Designing a minibinder for the cell filamentation protein Fic

A tryptophan, with its broad indole ring, marks one end of a largely helical site on the bacterial cell filamentation protein Fic. The starting design is a 74-residue minibinder with three helices and an acidic tail. All structures and binding effects here are computed, and none has been measured in an experiment.

Target sequence: MLWALNHVAVANISAFGGRFRQEPIYVGDHKPPHFREVADWMDRFISTVQENWYIWTPTELAAYGLWRLNWIHPFVEGNGRTARATCYYLLCVRSGALLPGRKILPERIREDRMGYEHSLRAADEAWENGHLDFTEMEDYLAALVQAQLDDDGLPFLGADSSYPIE

Starting binder: MLLSNEEHFIANMAFLAAAAESGGGMSEDGLERFLEKFEDYLSDEQKRLFREMFRKMARYLADDDDDDDDYDDR

Predicted complex (target, then binder):
């Protein structure tokens, strides 16, 4: 059942042009999986999200998605923004609502690159040592999510009770 | 048969990947064609959430296409 849905998801990604990379690459100091392993790693990514959907919090799911997609680096281009958009999508879907706030999480990650890069390296290092540990990414995202929610409370014309606001 | 939230996420991850690879050029028409692929699997509420999320992210996806692909080398 879950395996059939994993195949559908992977097939849909491929159907948008077979866009998995076909070359080895380096991403800074990180060496992603060999391009022949990308499809298998994407299957594992989807399975892990499905298996932990009700075990992990929305922030844990989002942190895993952000880190693992960057670690796999599956596409020719757009890996960073895809990972950040997926992170935000996971957070919203798992929370059951579109998070309020005008400056959204992907934009906030873009503005705090040091915290982001540190969090990626921490999870990479844990993985190299045989541990799945993205706690630093989770803490980093939690702070940015709180910042997004706090902006929704700021007074301005959109906050007037006469106007609907997100 | 409607998709679960996990299945909805997986389908929309494929959409987000395609949008990112196109340099954020996917239009509202492209969004609707993508959603039509999953017409029998998505509720009206799931489609609405995805449209709202896409519109919120649209400037982000369009504004920063090539720089994000390589920024860790910078």

Each round applies mutations to the incumbent, the best design so far. Mutations always refer to the binder.

1. How does the starting design respond to E6Q/I10A/E52F/M53E? Prediction: the variant scores below it. No reliable pose emerges, so only the old contacts offer clues. In the first helix, Ile10 lies against target Ala9, Ile46 and Gln50; in the third, Met53 meets target Tyr89 and Leu98. Shrinking one and charging the other probably sacrifices hydrophobic contact.

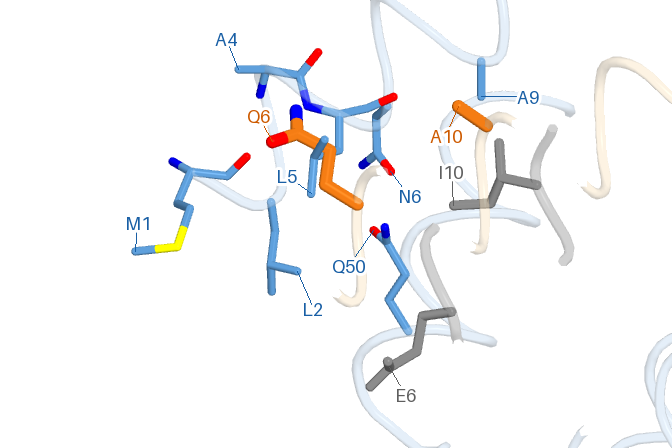
I10A and E6Q, laid onto the earlier pose near target Leu5, Ala9 and Gln50, with old side chains gray, new ones orange and target residues blue. These views use one predicted model apiece and draw its polar contacts as dashes; the text counts only contacts that most of the models share.

2. What follows from E21D/L49K/E52R/M53S? Prediction: a weaker binder is expected, again with no dependable pose. Binder Glu21 forms a salt bridge with target Arg19, which the shorter aspartate might struggle to reach. Leu49 and Met53 both rest on target Leu98, a poor partner for their polar replacements.

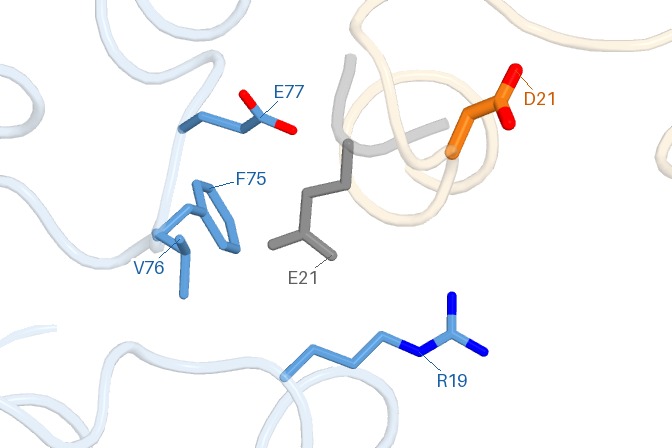
E21D with target Arg19, Phe75 and Glu77.

3. What does E6P do alone? Prediction: it is very helpful, and the variant becomes the incumbent. Proline keeps the glutamate's contacts with target Gln50 and Trp53, adds Tyr54, and makes a backbone hydrogen bond to Gln50. The pose shifts, bringing binder Phe9 against target Phe45 and Ile46. Proline often suits the start of a helix, and its ring plausibly fits these aromatic neighbours well.

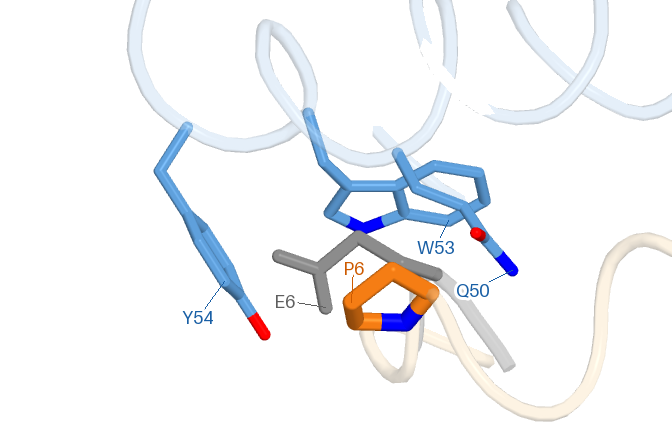
E6P with target Gln50, Trp53 and Tyr54.

4. How does L3V/K56M/D66Q/R74W compare? Prediction: it scores far below the incumbent and has no trustworthy pose. Methionine cannot reproduce the hydrogen bond from Lys56 to the backbone of target Gly101, and glutamine cannot keep the salt bridges from Asp66 to target Arg84 and Arg110. The separate effects are unknown.

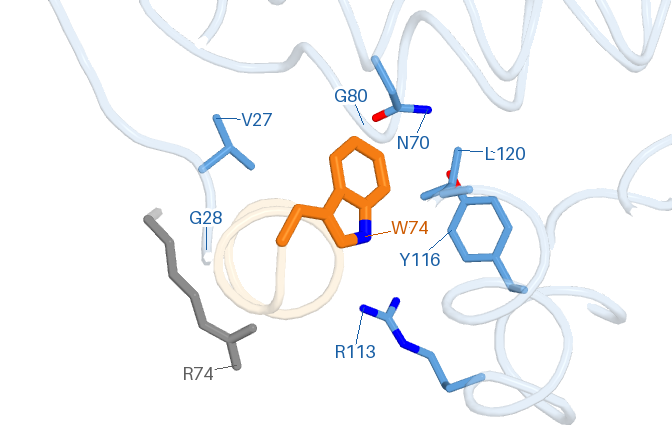
R74W, laid onto the earlier pose near target Val27, Gly28 and Tyr116.

5. What is the effect of P6H/F9H/A20G/L49I? Prediction: the set is very harmful, and the complex cannot be placed with confidence. Binder Phe9 sits among target Phe45, Ile46, Val49, Trp53, Thr86, Tyr89 and Leu90, a greasy pocket likely to disfavor polar histidine. The proline is also gone, and glycine may loosen the first helix.

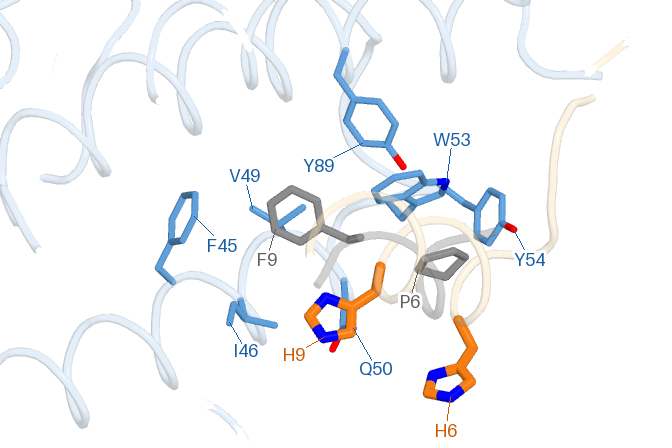
F9H and P6H, laid onto the earlier pose near target Phe45, Trp53 and Tyr89.

6. Where does S4V/N5G/M13F/L49F land? Prediction: it is expected to be a stronger binder and takes over as incumbent. Phe13 retains methionine's contacts with target Phe45, Leu69 and Thr86 while reaching Met42 and Thr82. Binder Phe49 covers target Cys92, Val93 and Gly96 through Leu98, a patch leucine only grazed. Val4 meets target Val93 and makes a backbone hydrogen bond to Trp53. Fuller hydrophobic packing is a likely cause, though no single mutation can take the credit.

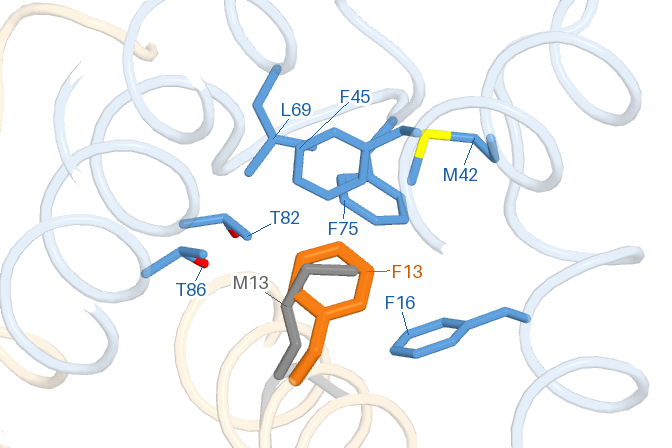
M13F with target Met42, Phe45, Leu69 and Thr86.

7. How about E7D/F13Y/A18Y/F49L? Prediction: a much weaker binder is expected, with no convincing pose. Tyrosine brings a hydroxyl to the mostly nonpolar pocket around binder position 13, while leucine at 49 probably gives up the wider coverage of target Cys92 through Leu98. Either could contribute.

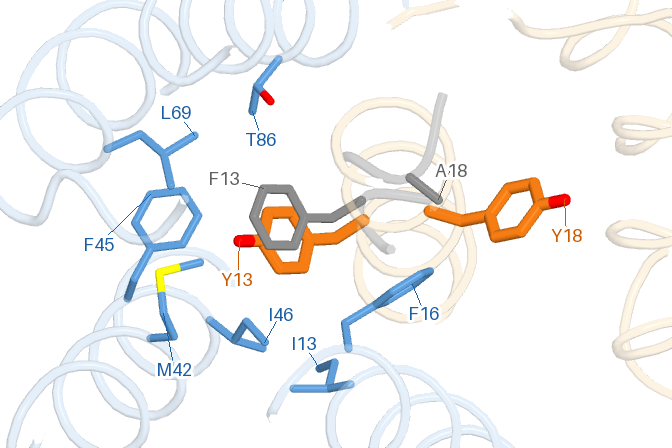
F13Y and A18Y with target Phe16, Met42, Phe45 and Leu69.

8. What happens with P6I/I10W/D68N/Y71T? Prediction: the variant scores well below the incumbent. Ile6 touches the same target residues as proline but lacks the hydrogen bond to Gln50. Trp10, despite its bulk, loses target Ala9 and Gln50, and Thr71 leaves target Val27. Binder Val4 and Phe9 both part from target Trp53, suggesting that this end of the helix is poorly seated.

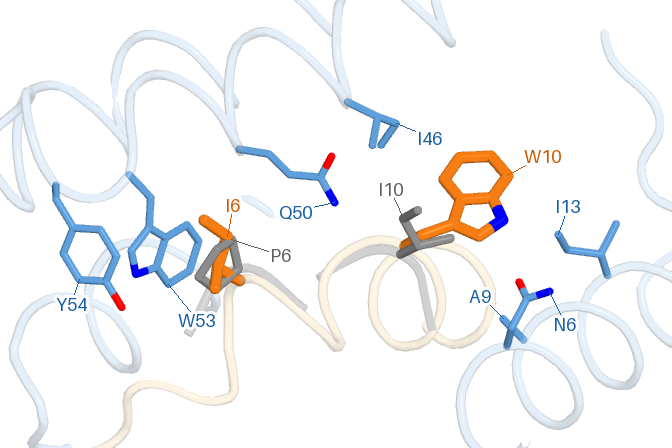
I10W and P6I with target Ile13, Ile46, Gln50 and Trp53.

9. What does A11P/Y41Q/D66A/D68G change? Prediction: it is roughly harmless, and the incumbent stays. Binder position 66 loses its salt bridge to target Arg84, and position 41 in the second helix loses target Ala4 and Leu5. These contacts appear dispensable, which casts doubt on D66Q as the cause in round 4.

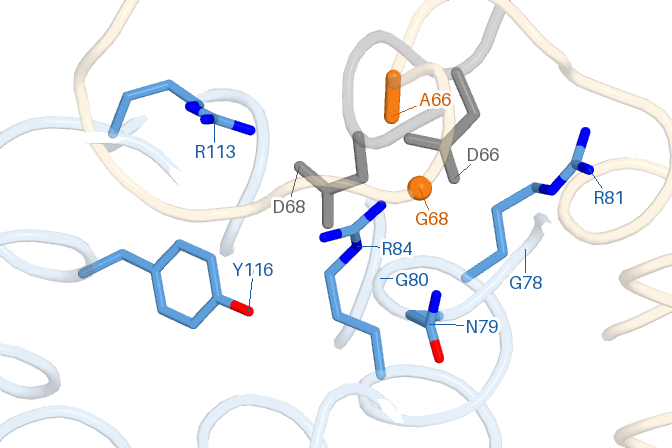
D68G and D66A with target Gly80, Arg81 and Arg84.

10. How does L2V/L16I/E52Q/D73N fare? Prediction: it scores above the incumbent and replaces it. Val2 forms a hydrogen bond with target Gly96, backbone to backbone, and binder Met1 settles against the same glycine. Ile16 keeps leucine's partners, target Ala85 and Tyr89, while Gln52 and Asn73 make only glancing contact. A better anchored N-terminus may explain the gain, though the removal of negative charge could also matter.

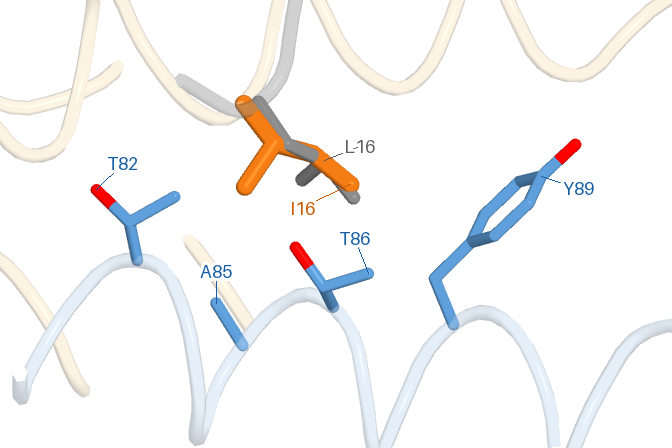
L16I with target Ala85, Thr86 and Tyr89.

11. What comes of V2A/A14N/A17D/A18Y? Prediction: the combination is very harmful. Asp17 gains a salt bridge with target Arg19, but it also puts charge against target Phe16 and Phe75. Meanwhile the backbone hydrogen bonds from binder positions 2 and 4 to target Gly96 and Trp53 disappear. The new ion pair apparently cannot offset such costs.

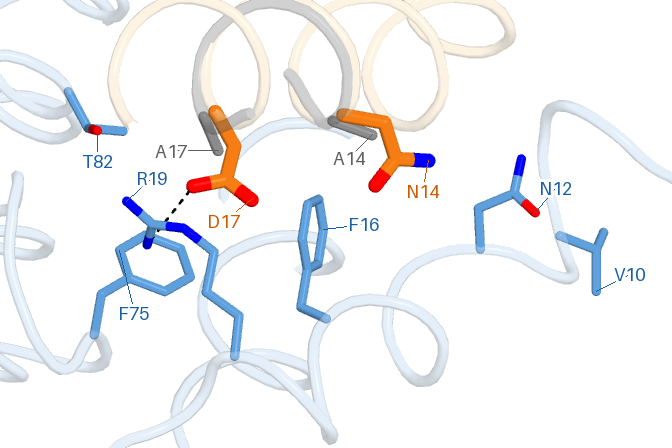
A17D and A14N with target Phe16, Arg19 and Phe75.

12. What is the result of Y41V alone? Prediction: it is harmless, scoring about level with the incumbent, which is kept. Neither side chain holds a steady target contact here, consistent with the tolerance of glutamine in round 9. In the binder's tail, one interaction with target Arg113 replaces another.

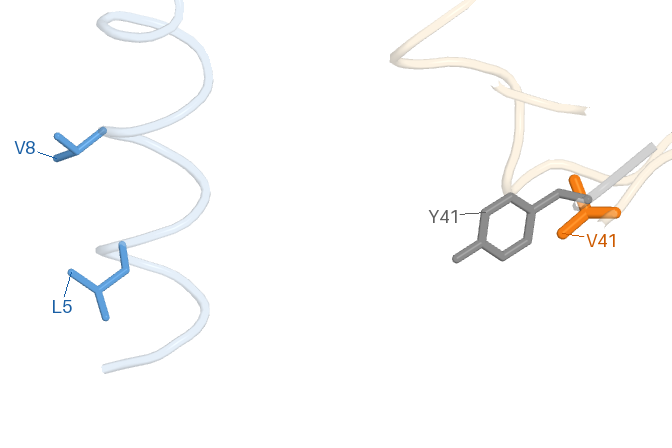
Y41V with target Leu5 and Val8.

13. How does the design take F13Y/Y41F/F54M/L61I? Prediction: it is expected to be a far weaker binder. Tyr13 hydrogen-bonds to target Thr86 but loses Phe16, Met42 and Thr82. In the third helix, Met54 gives up target Tyr89 and Ile61 only brushes target Arg81. Both variants with Tyr13 fare badly, hinting that the hydroxyl fits poorly, although neither isolates it.

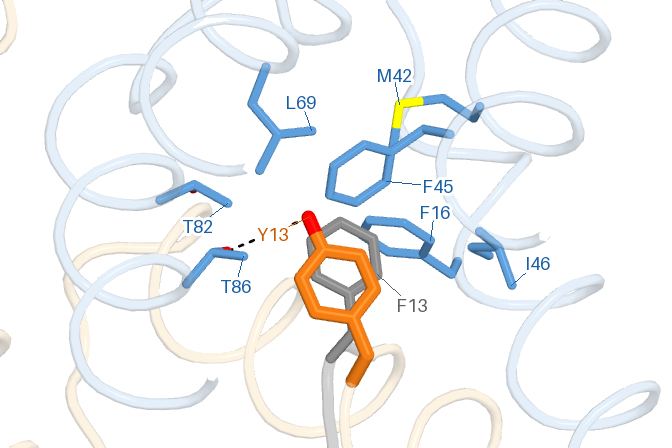
F13Y with target Met42, Phe45, Leu69 and Thr86.

14. Where does V4F/P6S/I16K/L61Q stand? Prediction: it scores far below the incumbent. The pose shifts, and Phe4 and Ser6 lose their hold on the region around target Trp53. Lys16 leaves target Ala85 and Tyr89 for Phe16, and binder Phe9 loses part of its pocket. A charged side chain on the helix's hydrophobic face may help dislodge it.

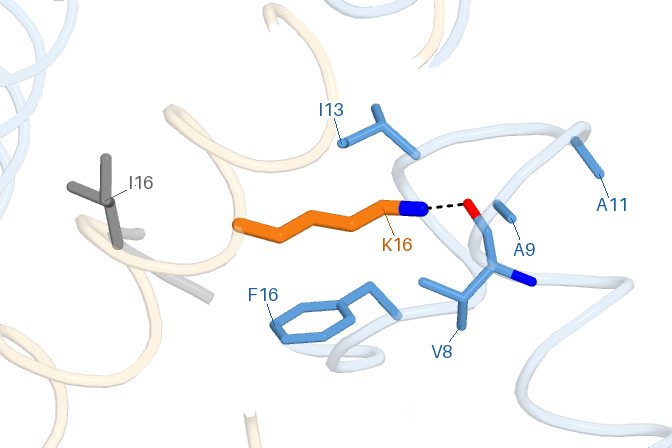
I16K with target Ala9, Ile13 and Phe16, the old binder laid onto the new pose.

15. What does F9M/A18T/F38M/R59E bring? Prediction: the set is essentially harmless, but the incumbent remains. Met9 loses target Trp53 and Thr86 yet keeps Phe45, Ile46, Val49, Tyr89 and Leu90, so a flexible hydrophobic side chain seems adequate there. Glu59 gives up arginine's salt bridge to target Glu107 and hydrogen bond to the Arg102 backbone, with no evident net cost.

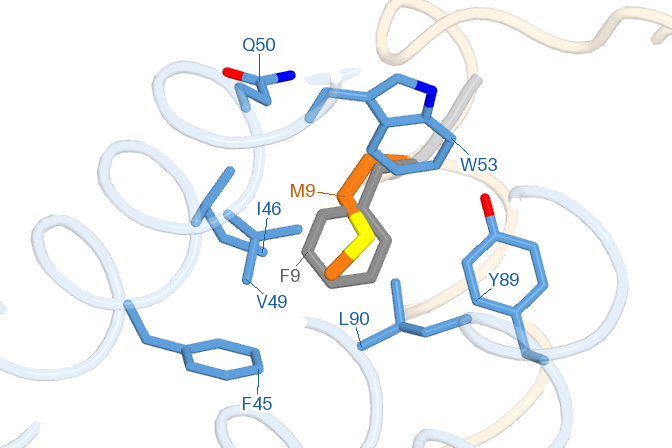
F9M with target Phe45, Ile46, Val49 and Leu90.

16. What is the outcome of M1N/F49T/Q52W/M53I? Prediction: a much weaker binder is expected. Thr49 abandons the patch that phenylalanine covered, and Ile53 keeps target Tyr89 and Cys92 but loses Tyr88, Val93 and Leu98. The N-terminal hydrogen bonds also go. Trp52 does reach target Leu98, which seems too little compensation.

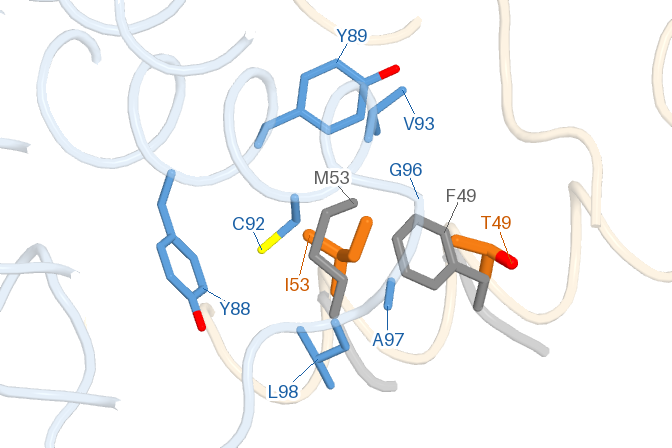
M53I and F49T with target Tyr89, Cys92, Val93 and Leu98.

17. How does P6R/F50K/F54L/D68P perform? Prediction: it is very harmful. The pose shifts, with Arg6 lying against target Leu2, away from Gln50, Trp53 and Tyr54. Binder Leu54 loses target Tyr89, and Pro68 loses the backbone hydrogen bond with target Gly80. Lysine in place of binder Phe50 might also disturb the helical bundle.

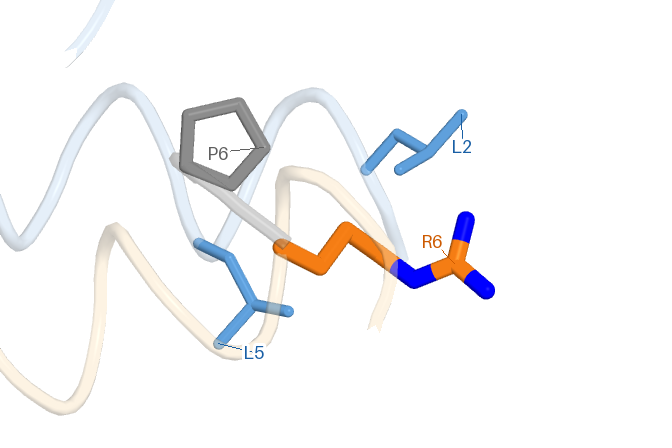
P6R with target Leu2 and Leu5, the old binder laid onto the new pose.

18. What does M53L do by itself? Prediction: it is harmless, and the incumbent is retained at about the same level. Leucine preserves contact with target Tyr88, Tyr89, Cys92 and Leu98, dropping Val93. Its similar size and nonpolar character probably let it stand in for methionine.

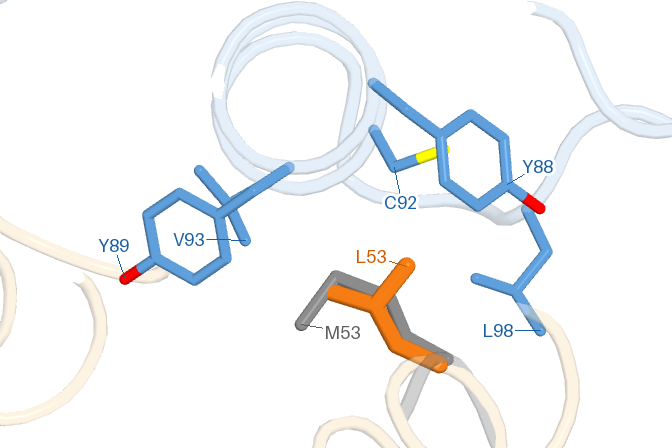
M53L with target Tyr88, Tyr89, Cys92 and Leu98.

19. How does V2I/P6S/F9Y/R74H compare? Prediction: the variant scores far below the incumbent. Ile2 keeps the backbone bond with target Gly96, but Ser6 retains only target Trp53, and Tyr9 loses target Phe45, Thr86 and Tyr89. Losing proline and adding a hydroxyl to the pocket are both plausible causes.

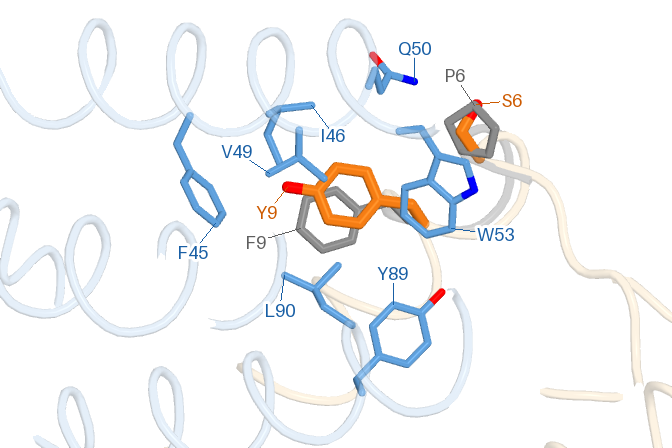
F9Y and P6S with target Phe45, Gln50, Trp53 and Tyr89.

The best design overall comes from round 10 and carries E6P, S4V/N5G/M13F/L49F and L2V/L16I/E52Q/D73N. It is expected to be a far stronger binder than the start, and its interface is modelled with confidence.

Final binder: MVLVGPEHFIANFAFIAAAAESGGGMSEDGLERFLEKFEDYLSDEQKRFFRQMFRKMARYLADDDDDDDDYDNR

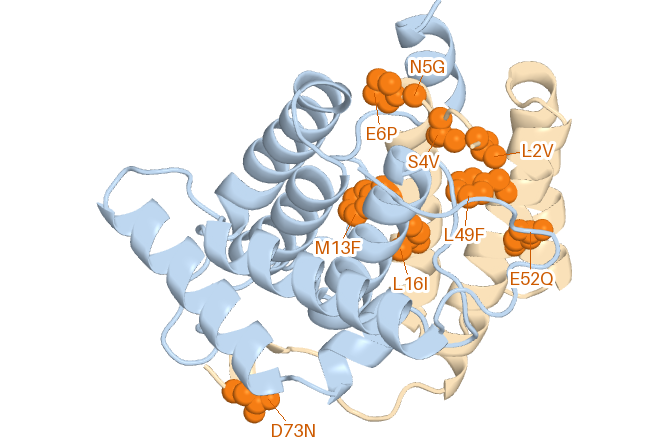
The final complex, with the target pale blue, the binder pale orange and side chains that differ from the start as orange spheres.

For this target, the predictions favor a hydrophobic first helix beginning with proline at position 6, against target Gln50, Trp53 and Tyr54. That is the only gain traced to a single mutation. They also favor phenylalanine or methionine at binder position 9, phenylalanine at 13, and isoleucine or leucine at 10 and 16 respectively, facing the nonpolar surface around target Phe45, Ile46 and Tyr89. Valines at binder positions 2 and 4 accompany backbone hydrogen bonds to target Gly96 and Trp53.

In the third helix, the predictions favor Phe49 and methionine or leucine at 53, covering the target between Tyr88 and Leu98. Binder position 41 is tolerant, and the salt bridges from 59 and 66 appear optional. The changes to avoid, judged from combined mutations, are replacing Pro6, placing tyrosine at 9 or 13, shrinking Phe49, and putting polar or charged side chains on the binder's hydrophobic face.